Target, a GSKIP domain-containing protein from Deinococcus: MNVTRHFSDTRTPEGRVRFLLSSDRVQLRAEGKGWQHQSNHQSLEEAANFLAVVPNIPQRLYEQTLGDLEQQLAFAGAA

Starting antibody Fv: VH: QVQLVQSGAEVKKPGASVKVSCKAFGYTFANYDIHWVRQAPGQGLEWVGWIDPYRGGTNYAQKFQGRVTMTRDTSISTAYMELSRLRSDDTAVYYCARRSLKTRSLAIWGQGTMVTVSS VL: DIQMTQSPSSVSASVGDRVTIACRASESIGEYLNWYQQRPGKAPQLLIYAADNLESGVPSRFSGSGSGTDFTLTINSLQPEDFATYYCQQNYDGLLTFGGGTKLEIK

In silico complex, binder last:
Amino acid sequence: MNVTRHFSDTRTPEGRVRFLLSSDRVQLRAEGKGWQHQSNHQSLEEAANFLAVVPNIPQRLYEQTLGDLEQQLAFAGAA
Amino acid sequence: QVQLVQSGAEVKKPGASVKVSCKAFGYTFANYDIHWVRQAPGQGLEWVGWIDPYRGGTNYAQKFQGRVTMTRDTSISTAYMELSRLRSDDTAVYYCARRSLKTRSLAIWGQGTMVTVSS
Amino acid sequence: DIQMTQSPSSVSASVGDRVTIACRASESIGEYLNWYQQRPGKAPQLLIYAADNLESGVPSRFSGSGSGTDFTLTINSLQPEDFATYYCQQNYDGLLTFGGGTKLEIK
Repeated sequence: MNVTRHFSDTRTPEGRVRFLLSSDRVQLRAEGKGWQHQSNHQSLEEAANFLAVVPNIPQRLYEQTLGDLEQQLAFAGAA
Repeated sequence: QVQLVQSGAEVKKPGASVKVSCKAFGYTFANYDIHWVRQAPGQGLEWVGWIDPYRGGTNYAQKFQGRVTMTRDTSISTAYMELSRLRSDDTAVYYCARRSLKTRSLAIWGQGTMVTVSS
Repeated sequence: DIQMTQSPSSVSASVGDRVTIACRASESIGEYLNWYQQRPGKAPQLLIYAADNLESGVPSRFSGSGSGTDFTLTINSLQPEDFATYYCQQNYDGLLTFGGGTKLEIK
């Protein structure tokens, strides 16, 4: 059984964006009222770059997601 | 600092091809798509297409399908746009541009390359 | 393809005036609408992104509004440097489409 964990889980009034890690992929899940998106990627970098072209993500949710990712990467680097 | 520098002006005859280059500075070239936008004299902006430098995948506006080819050379951080079977109405300034991460919009533009097609 | 219709094609105005430029998409594009300013002989510059967000360094006299199919750029209290051409552009479907442009001229 693959163990999947949240690398980043951003919630705003506009919706939610998650980056999920497993042993062999990164899953991007984004959702809000009336829309959703799910995709798989080989790396966090690939998934983060793809986030920019996902349709329907409101700008406020997108910007918060970028901030949360940056913060999580800083934690990982500091460990 | 992030910068896109394009090749110099070109003069071509109808039926020829032109290849414009766009060299990237100050960022990891493979991480951002390069878009091409043209503008005929006195006219509006027209999106031509984009290339993903990481995978080499491309997406072209329908108007240019079959005449445009976008390529890149990652070893020198350079994107290329080639337009074939040139006509006089292909005379335009051709820009390359890149999205900024924050805005998801074309915030970074090259200086433009004038391509003139005349007999 | 999504068509972007911009109006008016040109407008004459004086320093201090308020100007409104409209942009309409042929189908819903949510908030995926950008505005660019282009001065003669220069590359376009991003002005507003995601319908109503000002790019860094853009004066607060510029504002954007709208969602879906109908969008507006407003310039309050025009300054001499604002006389330029303005383009809207959708980035909803990966096929970035520009409006026809609006030339803002000094009266």

The site is a largely helical face of the target, running from about Q42 to L66 and including a loop at P55 to P58. Antibody residues are marked HC (heavy chain) or LC (light chain) and numbered sequentially along each chain; unmarked residues are the target's. Nothing here is measured: both the structures and the effect of each swap come from computer predictions.

What happens with A to T at HC position 30 and L to W at LC position 96? Neither original residue consistently touches the target.

Prediction: The mutant scores far below the starting design, which remains the current lead. It cannot be placed reliably on the target, so contacts offer no explanation.

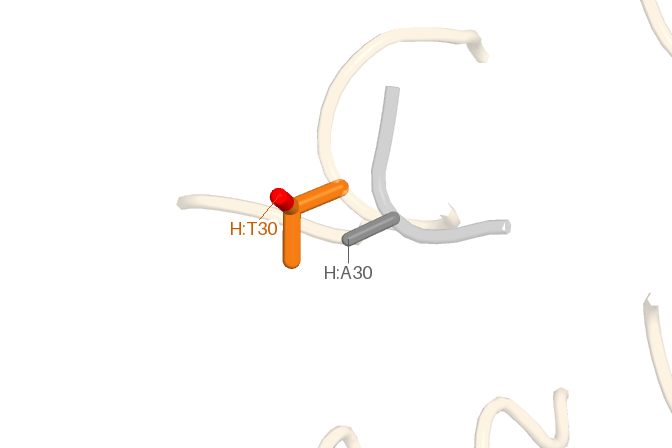
A to T at HC 30, with no target residue near enough to draw; close-ups show old side chains gray, new ones orange and target residues blue. The close-ups each come from a single predicted structure, whose polar contacts are dashed; the text follows the consensus of the predictions, so the two can differ.

What about A to T at HC position 30, D to L at HC 52 and Y to Q at LC 32? Only the tyrosine engages the target, hydrogen-bonding to the backbone of N56 and I57.

Prediction: This mutant is expected to be a stronger binder and becomes the current lead. HC L52 rests against F50, LC Q32 only grazes the loop, and HC T30 stays free. Covering a hydrophobic ring with leucine plausibly helps, though no swap is isolated.

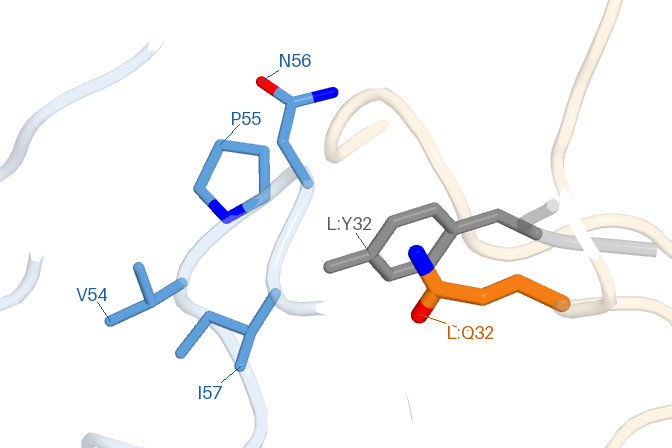
Y to Q at LC 32, beside N56 and I57.

Does Y to R at LC position 92 matter? The tyrosine lies against N56, and their backbones share a hydrogen bond.

Prediction: Predicted binding is about unchanged, so the current lead stays. Arginine keeps both contacts and adds a hydrogen bond to N56; gains and losses elsewhere may cancel.

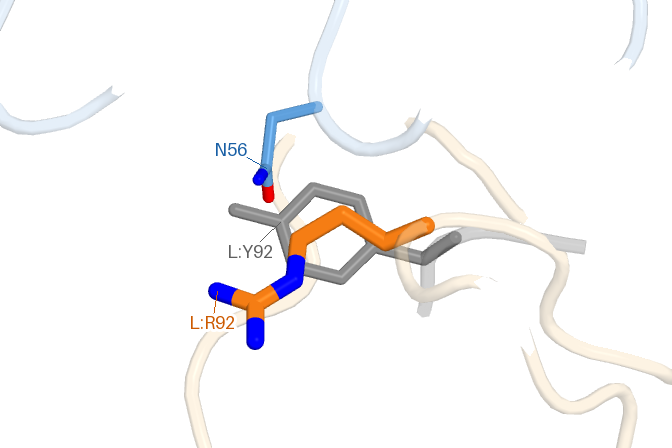
Y to R at LC 92, beside N56.

How does A to V at LC position 50 fare? The alanine sits against Q59.

Prediction: The swap is predicted to weaken binding and is dropped. Valine still meets Q59, so contacts alone do not explain this; its branched side chain may fit less comfortably.

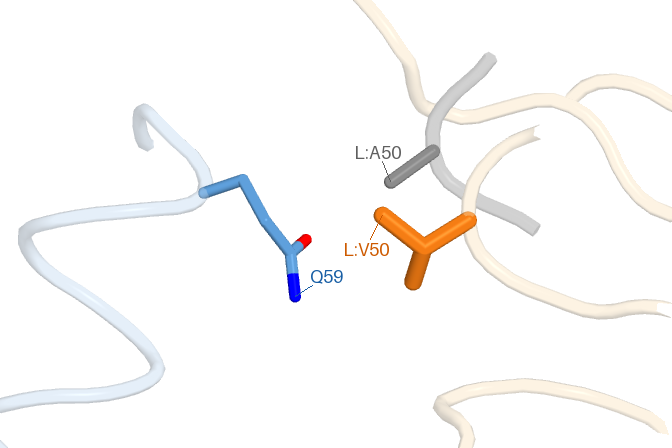
A to V at LC 50, beside Q59.

And A to Y at LC position 50, replacing that same neighbor of Q59?

Prediction: The calculation strongly disfavors it and finds no dependable binding arrangement. Together with valine, this suggests room for only a small side chain.

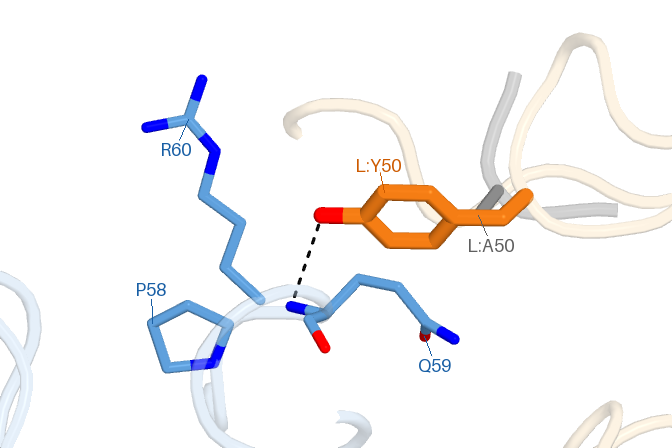
A to Y at LC 50, with P58, Q59 and R60.

What follows from L to N at HC position 52, Y to R at HC 54 and R to K at HC 104? The leucine touches F50, and the tyrosine Q42 and E46. The arginine lies against A52 and Y62 while hydrogen-bonding to Q59 and the I57 backbone.

Prediction: The mutant scores far below the current lead, with no trustworthy placement. Lysine keeps the charge but lacks arginine's flat array of hydrogen-bond donors, one possible cause among several.

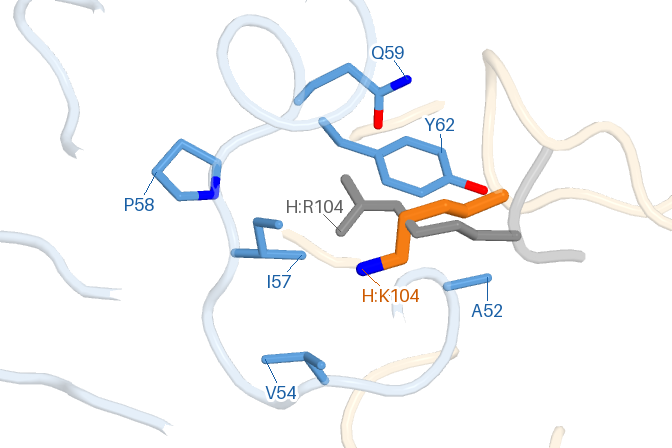
R to K at HC 104, with A52, I57, Q59 and Y62.

How about Y to L at HC position 32, R to V at HC 99 and Y to I at LC 92? The first touches N49, the second A52 and V53, and the third N56.

Prediction: A much weaker binder is expected, its position uncertain. Losing two aromatic rings may matter, but the effects cannot be separated.

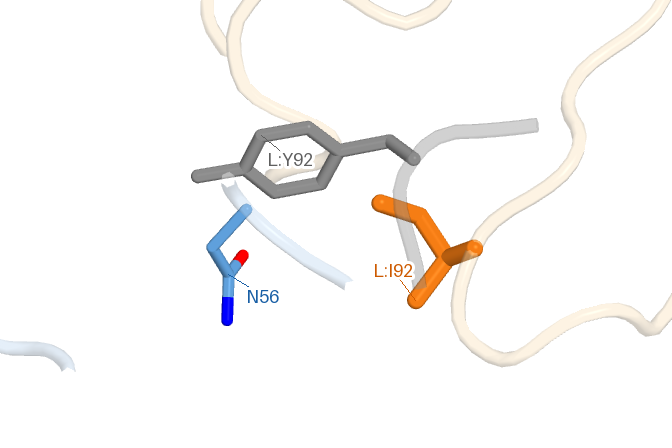
Y to I at LC 92, beside N56.

What do R to Y at HC position 99, R to S at HC 104 and Y to L at LC 92 do? Both arginines touch A52, and the tyrosine meets N56.

Prediction: They are predicted to weaken binding greatly, leaving no convincing complex. Serine is probably too short to reproduce the contacts of HC R104, though the other swaps may contribute.

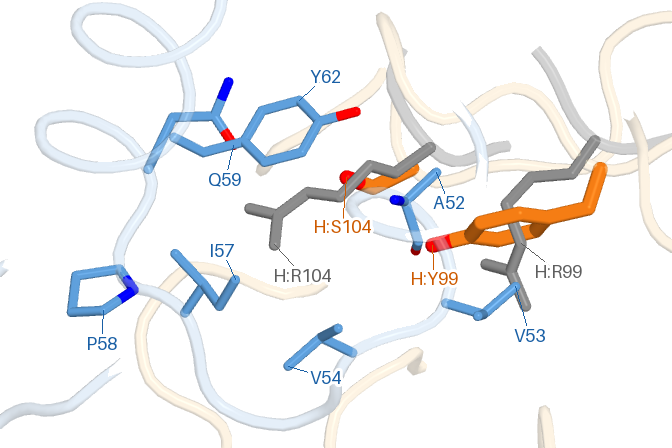
R to S at HC 104 and R to Y at HC 99, overlaid on the earlier pose near A52, V53 and Y62.

What comes of Y to S at HC position 32, R to V at HC 104 and N to K at LC 53? The tyrosine touches N49, the arginine bonds to I57 and Q59, and the asparagine has no regular partner.

Prediction: This mutant is heavily disfavored and cannot be positioned reliably. Valine's side chain cannot replace the arginine's hydrogen bonds, which may be part of the reason.

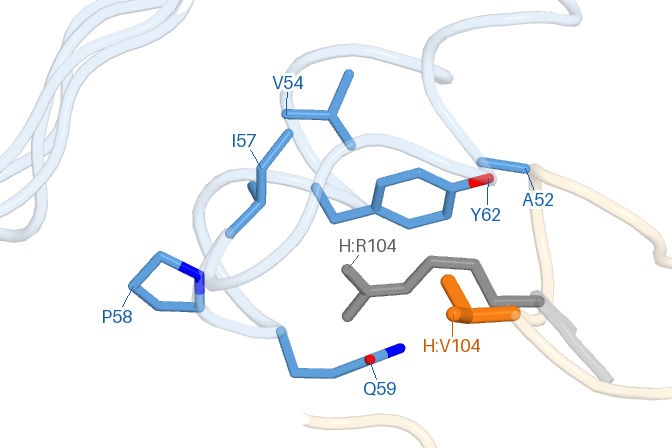
R to V at HC 104, overlaid on the earlier pose near I57, Q59 and Y62.

How does Y to W at LC position 92 fare, where the tyrosine leans on N56?

Prediction: The mutant is predicted to bind more tightly and becomes the current lead. Tryptophan retains the N56 contacts and extends over I57 and P58, while LC Q32 gains a hydrogen bond to Q59. The larger ring system probably covers the loop better.

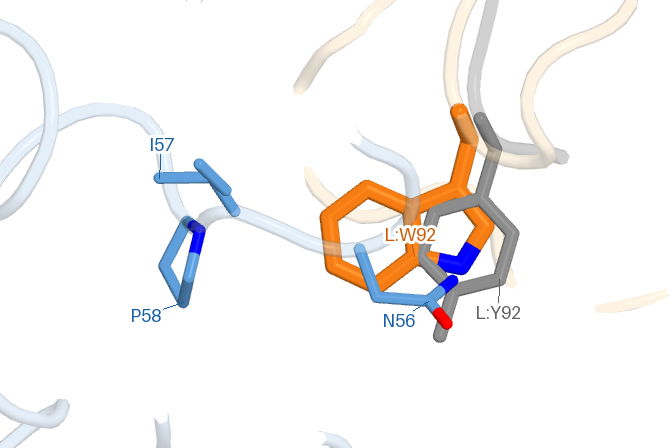
Y to W at LC 92, with N56, I57 and P58.

What about N to D at HC position 31, L to T at HC 101 and K to S at HC 102? The asparagine bonds to E45, the leucine touches A48, Y62 and L66, and the lysine skims Y62 and L66.

Prediction: The mutant scores far below the current lead. It docks differently, with HC D31 grazing Q59, HC S102 brushing V53 to P55 and HC T101 disengaged. Repulsion between aspartate and E45 could disfavor the original arrangement.

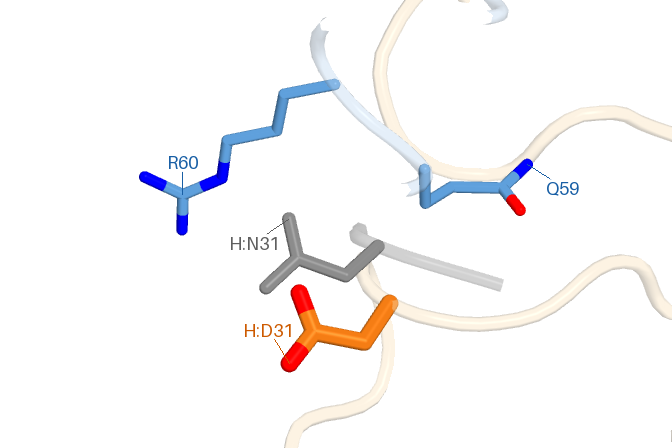
N to D at HC 31, near Q59 and R60, with the old binder overlaid on the new pose.

What changes with T to K at HC position 30, D to H at LC 93 and G to V at LC 94? The threonine brushes Q42 and E46; both LC residues brush P55.

Prediction: The mutant scores about level with the current lead and is not kept. Of the new residues only LC V94 grazes the target, so these positions seem peripheral here.

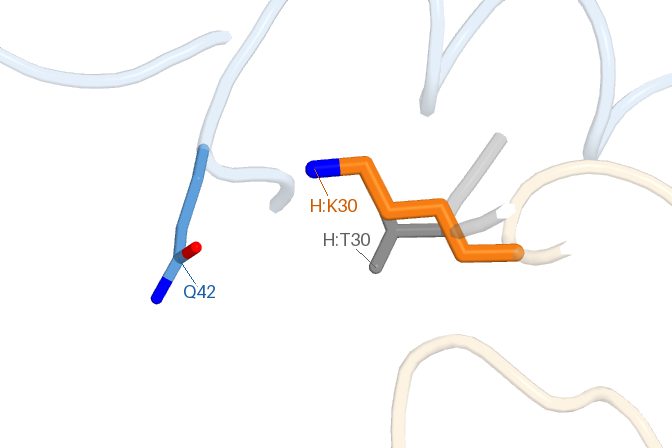
T to K at HC 30, beside Q42.

What does W to K at LC position 92 do? The tryptophan spans N56, I57 and P58.

Prediction: Much weaker binding is predicted. Lysine still hydrogen-bonds to N56 but loses the packing. Since arginine matches tyrosine here, the likely problem is the missing flat surface more than the charge.

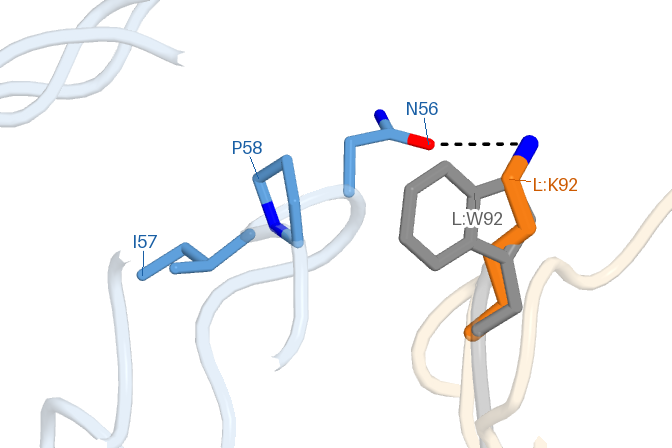
W to K at LC 92, with N56, I57 and P58.

How do L to I at HC position 52, R to M at HC 104 and Q to E at LC 32 fare? The leucine touches F50; the other two bond to Q59.

Prediction: The calculation strongly disfavors the combination and settles on no credible complex. Methionine offers length without arginine's hydrogen-bond donors, possibly contributing to the loss.

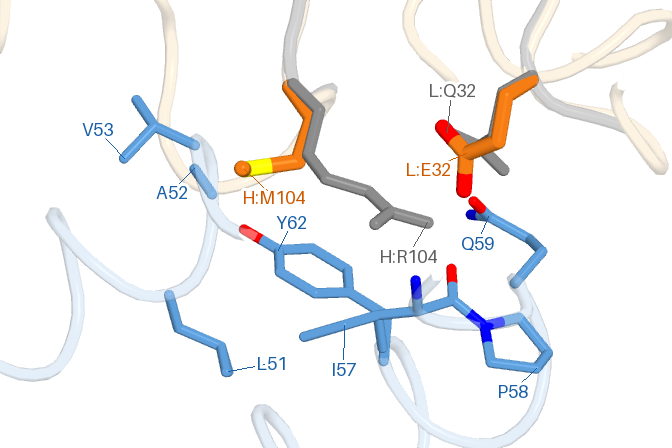
R to M at HC 104 and Q to E at LC 32, overlaid on the earlier pose near I57, Q59 and Y62.

What happens with N to S at HC position 31 and N to K at LC 53? The first asparagine bonds to E45 and, through its backbone, N49; the second lacks a lasting contact.

Prediction: The pair is predicted to strengthen binding and joins the current lead. HC S31 preserves those bonds and also touches E46, while LC K53 forms a salt bridge with E63. Charge pairing is a plausible benefit, but either swap could be responsible.

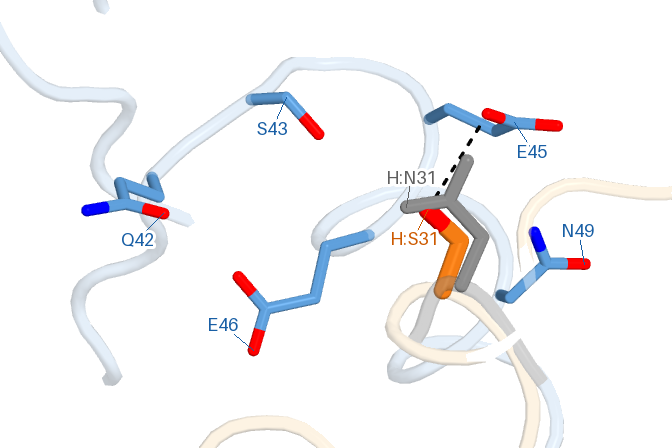
N to S at HC 31, with E45, E46 and N49.

What about Y to A at HC position 32 and R to Y at HC 104? The tyrosine meets N49; the arginine contacts A52, I57, Q59 and Y62.

Prediction: This is expected to be a far weaker binder, with no reliable placement. A rigid ring may fit poorly in the arginine's space, and alanine probably leaves N49 uncovered.

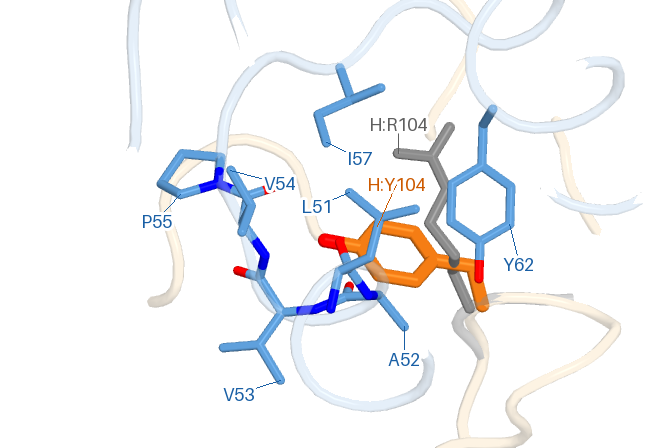
R to Y at HC 104, overlaid on the earlier pose near A52, I57 and Y62.

What does L to W at LC position 96 do alone? The leucine has no persistent target partner.

Prediction: The mutant scores below the current lead. Tryptophan just reaches A52, while HC contacts with E45, A48 and V53 disappear, suggesting that its bulk disturbs the heavy chain's fit.

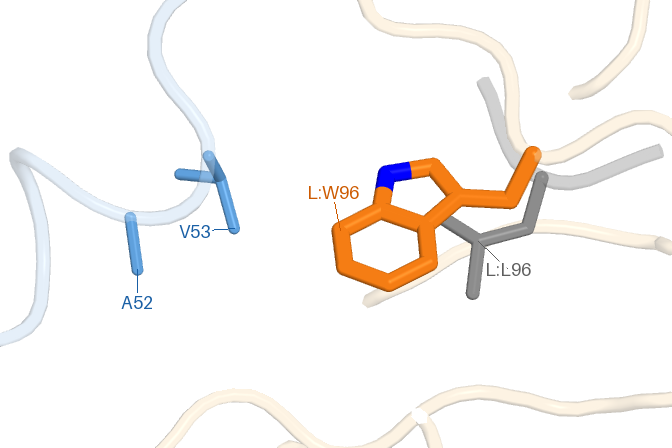
L to W at LC 96, with A52 and V53.

How about D to L at HC position 33, R to G at HC 99 and L to T at HC 101? The aspartate touches V53, the arginine A52 and V53, and the leucine A48, N49, Y62 and L66.

Prediction: The calculation favors this mutant, which becomes the current lead. HC L33 covers F50 and V53, HC G99 disengages, and HC T101 adds a hydrogen bond to N49 while retaining Y62 and L66. Removing charges from a hydrophobic patch may help, though the credit belongs to the set.

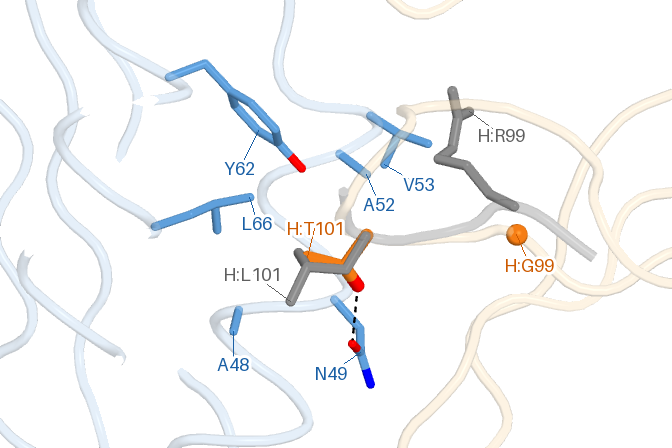
L to T at HC 101 and R to G at HC 99, with N49, V53, Y62 and L66.

That mutant is the best design overall, with a confidently modelled interface and far tighter predicted binding than the start: VH: QVQLVQSGAEVKKPGASVKVSCKAFGYTFTSYLIHWVRQAPGQGLEWVGWILPYRGGTNYAQKFQGRVTMTRDTSISTAYMELSRLRSDDTAVYYCARGSTKTRSLAIWGQGTMVTVSS VL: DIQMTQSPSSVSASVGDRVTIACRASESIGEQLNWYQQRPGKAPQLLIYAADKLESGVPSRFSGSGSGTDFTLTINSLQPEDFATYYCQQNWDGLLTFGGGTKLEIK

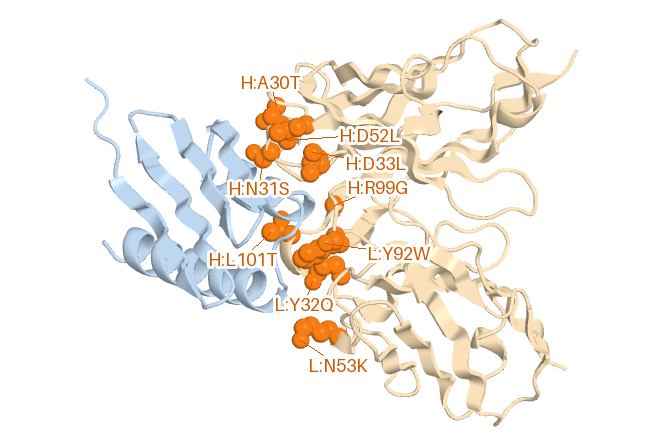
The final complex, with the target pale blue, the binder pale orange and side chains changed from the start as orange spheres.

For this target, the predictions favor hydrophobic side chains over F50 and V53, supplied by HC L33, HC W50 and HC L52, and small hydrogen-bonding residues near Q42, E45 and N49, as in HC T30, HC S31 and HC T101. They also favor a design with a positive charge at LC 53, facing E63. The swaps among these arrive in groups, so their individual worth is uncertain.

Single swaps give firmer guidance: the predictions prefer a broad, flat side chain at LC 92, with tryptophan the best tried, and a small one at LC 50. They disfavor lysine at LC 92 and added bulk at LC 50 or LC 96. They also favor keeping HC R104, which links the target's loop and helices through packing and hydrogen bonds. It is never swapped alone, but every mutant lacking it is predicted to bind far more weakly.